# Nanobody designs against NifW

The target was the nitrogenase-stabilizing/protective protein NifW from Azospirillum brasilense.

Target sequence: MSFKDDLEDLETAEDFLRFLGVTYEQRVVNVNRLHILQRFQDYLSADTGMEGLDDEGMAARYSAHLERAYQDFVASNAIAEKTFKVHQEEARKMADRFVPLDALLPT

Starting nanobody, numbered sequentially along the chain: QLQLVESGGGLVQAGGSMRLSCAASGFTDIQAMGWHRQAPGKQRELVAKIITSAAIYDDSVKGRFTISRDNTKNTVYLQMNSLKVEDTAVYYCAAQAVVDDDMYEYWGQGTQVTVSS

In silico complex, binder last:
Amino acid sequence: MSFKDDLEDLETAEDFLRFLGVTYEQRVVNVNRLHILQRFQDYLSADTGMEGLDDEGMAARYSAHLERAYQDFVASNAIAEKTFKVHQEEARKMADRFVPLDALLPT
Amino acid sequence: QLQLVESGGGLVQAGGSMRLSCAASGFTDIQAMGWHRQAPGKQRELVAKIITSAAIYDDSVKGRFTISRDNTKNTVYLQMNSLKVEDTAVYYCAAQAVVDDDMYEYWGQGTQVTVSS
Repeated sequence: MSFKDDLEDLETAEDFLRFLGVTYEQRVVNVNRLHILQRFQDYLSADTGMEGLDDEGMAARYSAHLERAYQDFVASNAIAEKTFKVHQEEARKMADRFVPLDALLPT
Repeated sequence: QLQLVESGGGLVQAGGSMRLSCAASGFTDIQAMGWHRQAPGKQRELVAKIITSAAIYDDSVKGRFTISRDNTKNTVYLQMNSLKVEDTAVYYCAAQAVVDDDMYEYWGQGTQVTVSS
């Protein structure tokens, strides 16, 4: 089964993190899941070096982009007590703009 | 008790081959396993990682090293061929596993690989 086929079975942010081998804390994911997925999609879209990669190359790129996307929100969560109210409002707004999972699939 | 135990390291001549093994015990939810290495004076770096559907290799070992996993034994292997002096390092087994809803990375104690010219 190809890497693309396995990606199509994933449903949650945790599914992607586990599948791509990205270490995570659940509390960071609970607050930031849609932000993480949106950032992940942004990094994938900006990567011009992914055309023609085999499954190994795709897995490496996907894993690296997801790890970067996750780490972008670790610092945000660490200052949450200072700006907790603002972070909750941003998460609620992002939840209303759900990121379609098919936007993360390779073309 | 969660444990990763490496074996198979040692001394080998350049151009030779060596196979590393790592047995995981106590884990219930391993998502990925892999190998990292640390040469003297350098930072630990990924060598190879196996996730559900793919193996990921550092460019410096691609084509020479092969990672594989025996899920019935929770064991990961690294077959190292065409070894070079610059492959000399301590090799660490790593596992990424979900424990209490968090996904952590766990490390073995390391095994020395020395490649002589």

All structures and effects on binding described here were computed predictions, not measurements.

## CDR2 and CDR3 along target residues 18–26

The first design made the replacement V98M in CDR3, where valine rested against target R18. The predicted change in binding was a decrease. Methionine kept that contact and reached target Y24, but binder M103 lost touch with target G21, so the longer side chain may have disturbed the loop's fit.

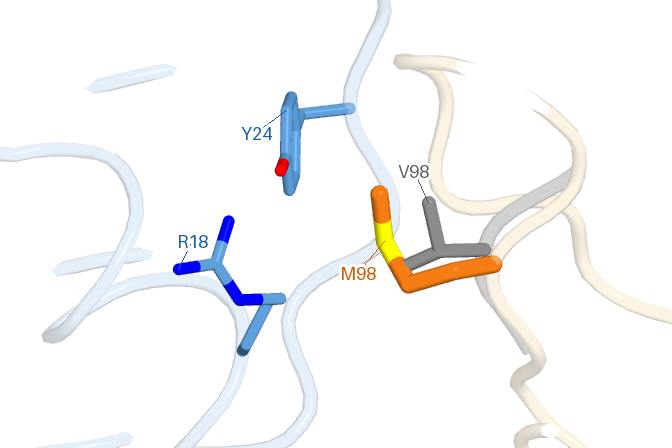
V98M beside target R18 and Y24, with the old side chain gray, the new one orange and target residues blue. Each close-up shows one of several predicted models, with close polar atoms joined by dashes; a bond that most other predictions lack is treated as absent in the text.

S53A/V98I changed the same valine along with a CDR2 serine that hydrogen-bonded to target D6. The variant was predicted to bind slightly worse than the start. I98 touched target R18 and Y24, while A53 had no stable partner. Losing the hydrogen bond with nothing in its place may have been the cost.

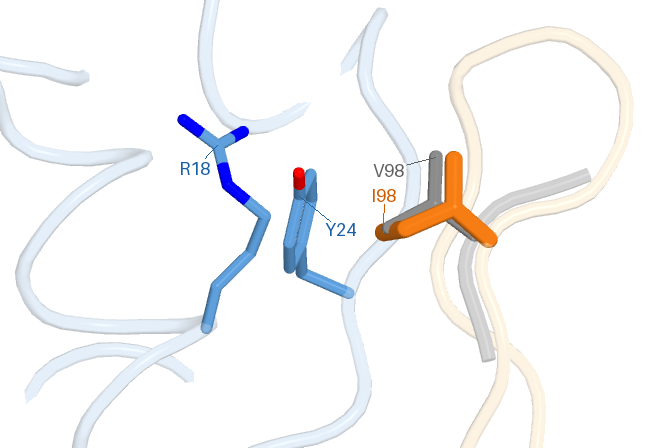
V98I with target R18 and Y24.

M103T replaced a CDR3 methionine that lay against target R18, G21, V22, T23 and Y24 and paired its backbone with that of Y24. The computed call was far worse than the start. The nanobody could no longer be placed reliably, suggesting that short, branched threonine could not cover the surface that methionine spanned.

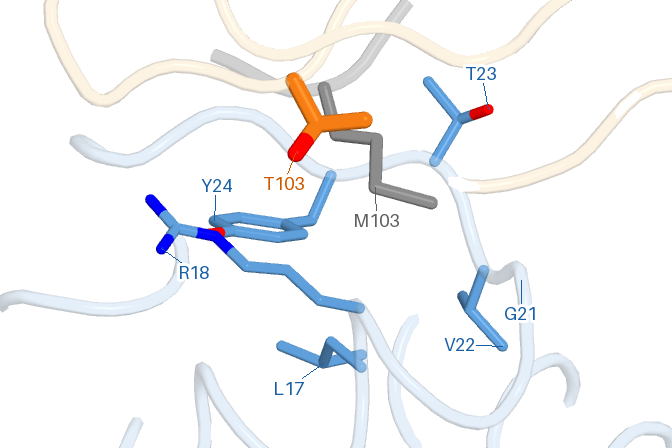
M103T with target L17, R18 and G21 through Y24.

I51T/D101G altered a CDR2 isoleucine touching target L20 and a CDR3 aspartate touching target Q26. Predicted affinity came out far behind the start. No dependable binding arrangement emerged. Weaker hydrophobic packing at position 51 was a plausible cause, though this design did not separate the replacements.

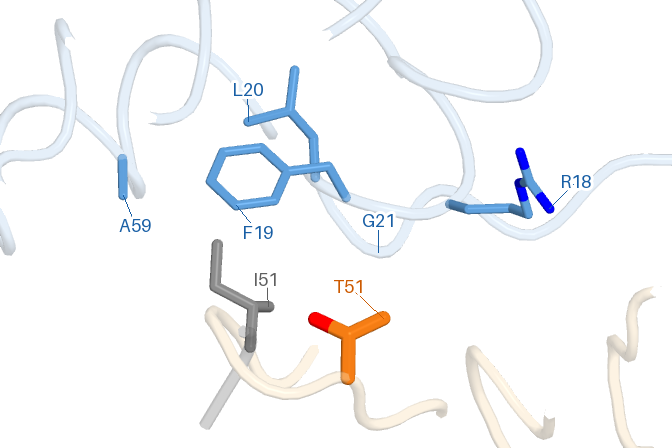
I51T with target R18 through G21 and A59.

D101G/D102S replaced two adjacent CDR3 aspartates, the first touching target Q26 and the second hydrogen-bonded to its backbone. Modelled binding strength grew greatly, and this design became the current lead. G101 made a backbone hydrogen bond to target Y24, while S102 kept the Q26 bond and settled against target E25. A small neutral residue probably suited that acidic neighbor better than D102 had.

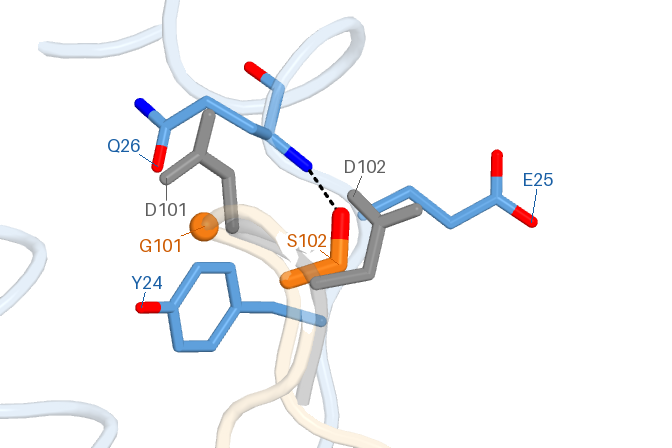
D101G/D102S with target Y24, E25 and Q26.

K49T/Q96N/G101T changed three hydrogen-bonding residues. K49 in CDR2 and Q96 in CDR3 both bonded to the backbone of target G21, and G101 to target Y24. The change was predicted to hurt binding badly relative to the current lead. The nanobody's placement became uncertain, leaving no contacts from which to single out a cause.

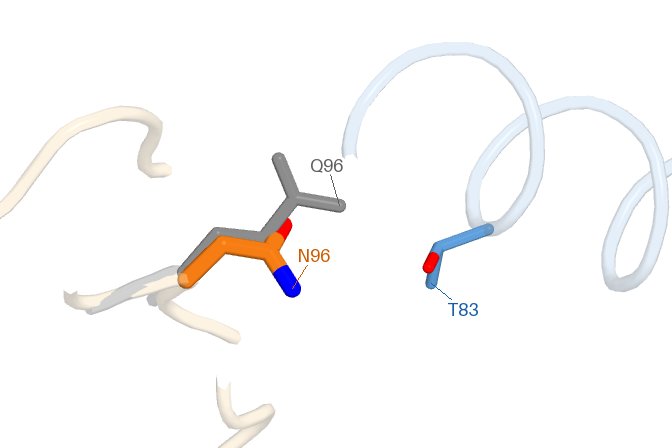
Q96N with target T83, the old binder overlaid on the new pose.

## CDR2 near target F3, F19 and E56

A54V enlarged a CDR2 alanine that only grazed target D55 and A59. There was essentially no predicted change in binding, and the replacement was not kept. Valine packed against target D55, E56 and A59. Binder Y57, K62 and Y104 gained polar contacts while K49 and S53 lost hydrogen bonds, so gains and losses may have cancelled.

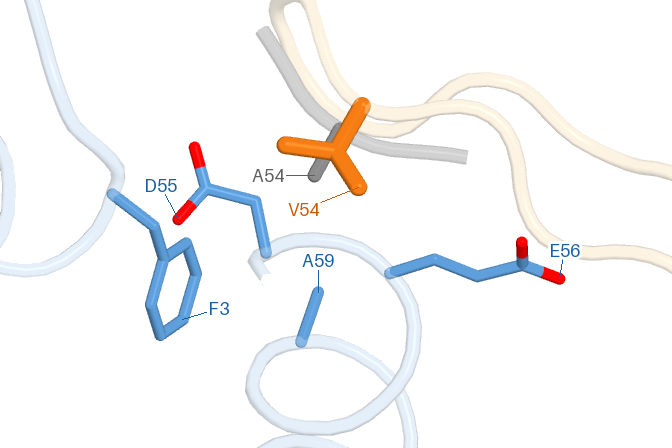
A54V with target F3, D55, E56 and A59.

In T52R/A55T/V98I, the old threonine lay against target F19, the alanine brushed target E56 and the valine touched target R18. The variant was expected to bind slightly better and became the current lead. All three positions kept their partners. Nearby, binder S53 gave up its bond to target D6, met target F3 and paired its backbone with target F19. This reseating of CDR2 may have outweighed contacts lost by binder Q31 and K49, but no single replacement could be credited.

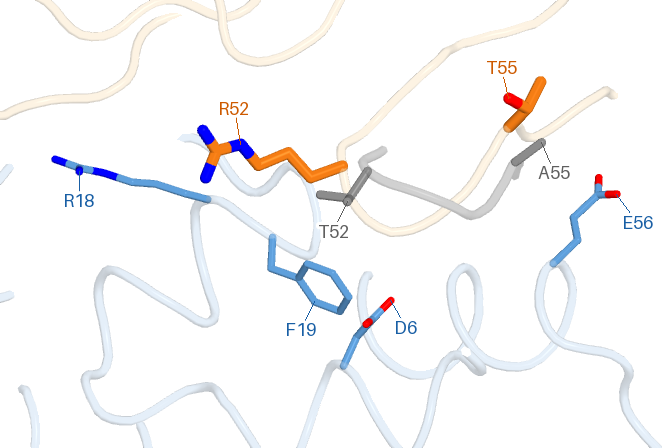
T52R/A55T with target D6, R18, F19 and E56.

R52V/T55N revisited the arginine on target F19 and the threonine at the edge of target E56. The computed call was worse than the current lead. Both positions kept those contacts, but E56 lost its hydrogen bond to binder Y57 and its salt bridge to framework K62, which may explain the decline.

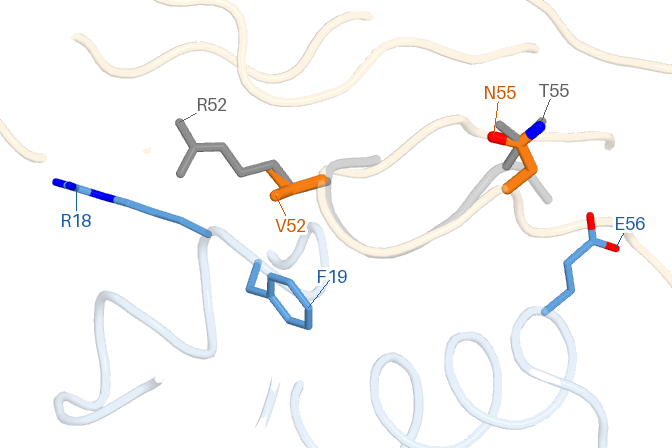
R52V/T55N with target R18, F19 and E56.

S53G/T55A trimmed the same threonine and the serine that touched target F3 and hydrogen-bonded to target F19. Modelled affinity came out slightly behind the current lead. G53 held no lasting contact, and the bonds to target E56 disappeared, although binder R52 gained a salt bridge to target D6. Flexible glycine, with no side chain to pack, probably seated the loop less well.

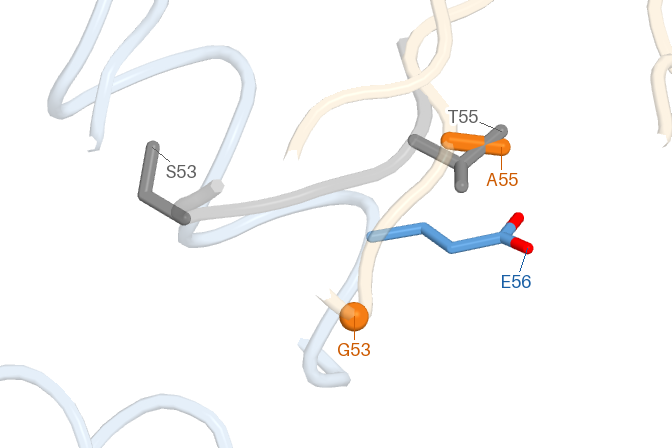
S53G/T55A with target E56, the old binder overlaid on the new pose.

S53A alone removed just the hydroxyl from that serine beside target F3 and F19. Predicted binding strength grew slightly, making this the current lead. Alanine kept both aromatic contacts and the backbone pairing with F19. Unlike in the starting design, the serine had no bond to target D6 to lose, and a methyl group plausibly suited its hydrophobic surroundings.

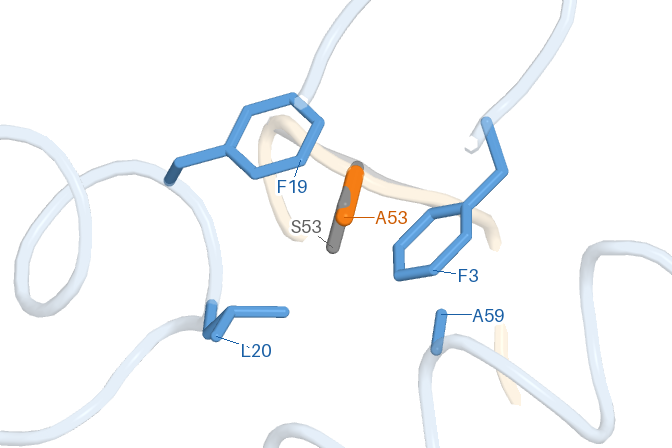
S53A with target F3, F19, L20 and A59.

## The target's G21–E25 loop and flanking helices

Q96N shortened the glutamine that touched target G21 and T23 and hydrogen-bonded to the G21 backbone. The change was neutral for predicted binding and was not carried forward. Asparagine lost the packing but kept the bond, and binder K49 regained its own bond to G21. Either amide apparently sufficed.

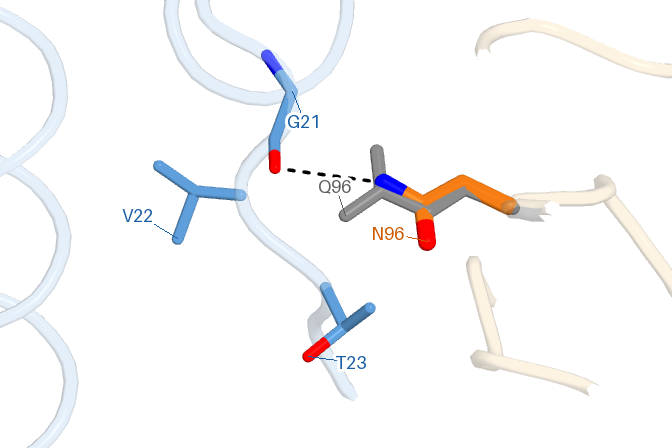
Q96N with target G21, V22 and T23.

G101D/Y104E put acids in place of the glycine bonded to target Y24 and a CDR3 tyrosine that skimmed target T23 and E25. The computed change in binding was negligible, and the current lead stood. D101 touched target Q26 instead, and E104 stayed marginal beside target T23, perhaps too peripheral for its charge to matter.

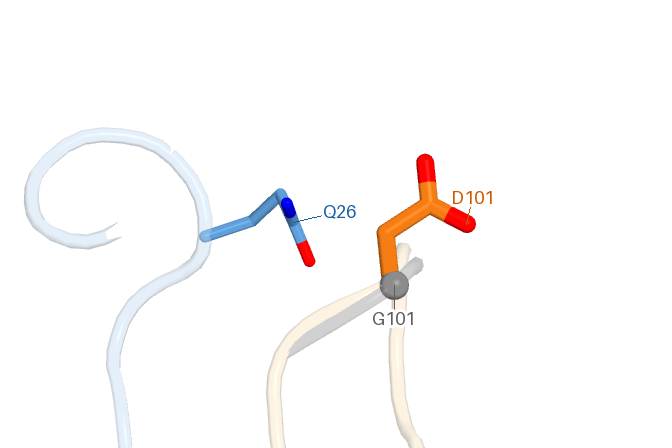
G101D with target Q26.

M103N replaced the methionine spanning target R18 and G21 through Y24. The variant was predicted to bind far worse than the current lead. As with threonine, no trustworthy bound position was found, which again pointed to a need for a long, nonpolar side chain.

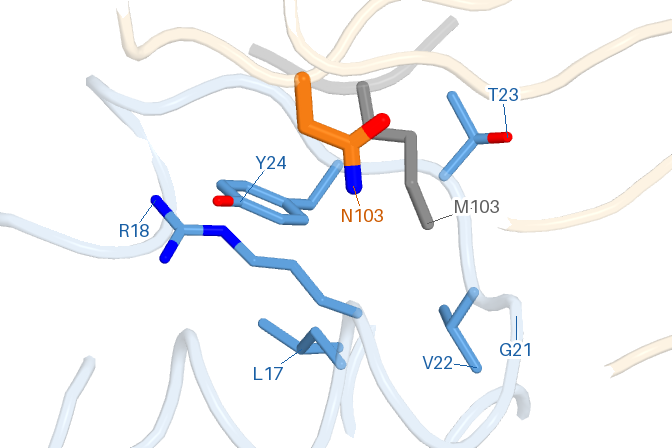
M103N with target L17, R18 and G21 through Y24.

R52W/Y57H changed the arginine on target F19 and the CDR2 tyrosine whose backbone bonded to target E56. The modelled call was worse than the current lead. Both contacts survived, but binder I98 lost target R18 and G101 lost target Y24. The altered CDR2 may have shifted how CDR3 sat.

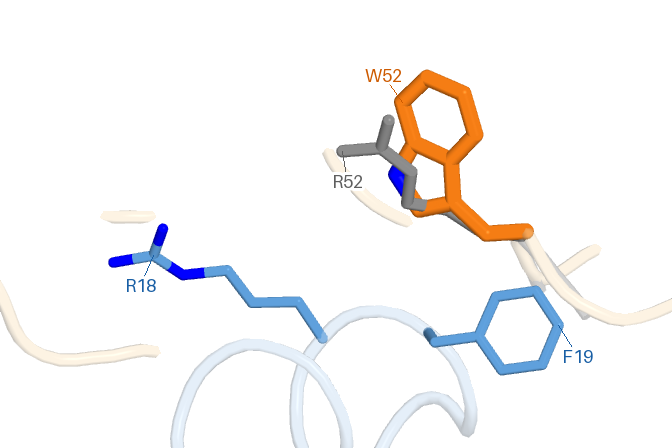
R52W with target R18 and F19, the old binder overlaid on the new pose.

G101D alone restored the original aspartate where glycine bonded to target Y24. Predicted affinity came out about even, and the current lead was retained. Aspartate again traded that bond for contact with target Q26. This tolerance suggested that D102S drove the large gain of D101G/D102S, and I51T the large loss of I51T/D101G, though neither was tested alone.

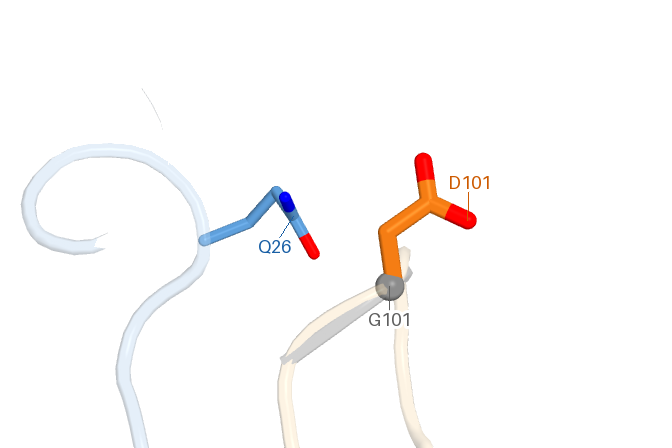
G101D beside target Q26.

Y57R/Q96D replaced the tyrosine bonded to target E56 and the glutamine bonded to target G21. Expected binding strength shrank relative to the current lead. R57 kept the backbone bond and formed a salt bridge with E56, but binder K62 lost its own. D96 touched only target T23, probably because aspartate, unlike either amide, cannot donate a side-chain hydrogen bond to a backbone carbonyl.

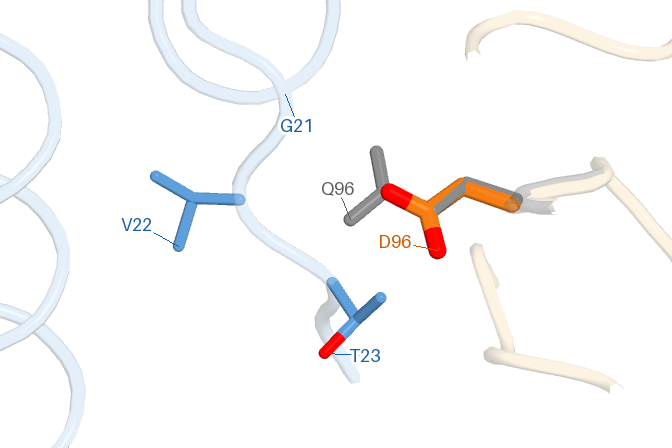
Q96D with target G21, V22 and T23.

## The whole interface

The best design carried T52R/S53A/A55T/V98I/D101G/D102S. It was predicted to bind far better than the start, with a confidently modelled interface.

Final sequence: QLQLVESGGGLVQAGGSMRLSCAASGFTDIQAMGWHRQAPGKQRELVAKIIRAATIYDDSVKGRFTISRDNTKNTVYLQMNSLKVEDTAVYYCAAQAIVDGSMYEYWGQGTQVTVSS

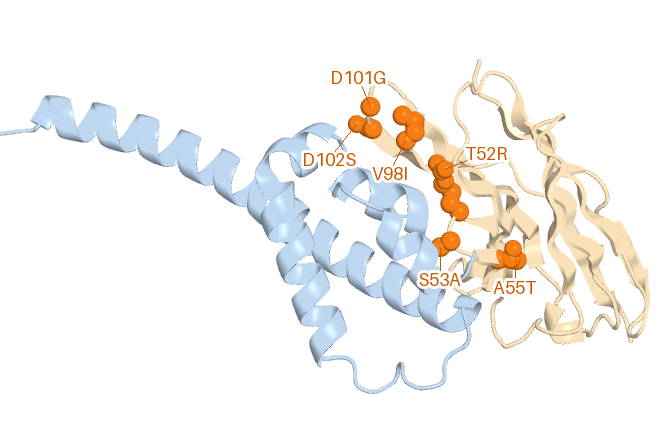
The final complex, with NifW pale blue, the nanobody pale orange and side chains that differ from the start as orange spheres.

The predictions favored a binder that held NifW's G21–E25 loop with CDR3 and the neighboring helices with CDR2. In CDR3, they favored methionine at 103, a small neutral residue such as serine at 102 beside target E25, and an amide at 96 to bond with the target G21 backbone. Position 101 accepted glycine or aspartate.

In CDR2, they favored alanine at 53 once the loop sat against target F3 and F19. Less certainly, since the evidence came from combined replacements, they favored isoleucine at 51 on target L20, arginine at 52 on target F19, and keeping the bonds from binder Y57 and K62 to target E56.

The clearest thing to avoid was a short polar residue at binder position 103. Designs with threonine at 51, valine or tryptophan at 52, glycine at 53 or aspartate at 96 also fell behind, always alongside other replacements. Extra contact from a larger side chain, as with V98M or A54V, did not by itself improve predicted binding.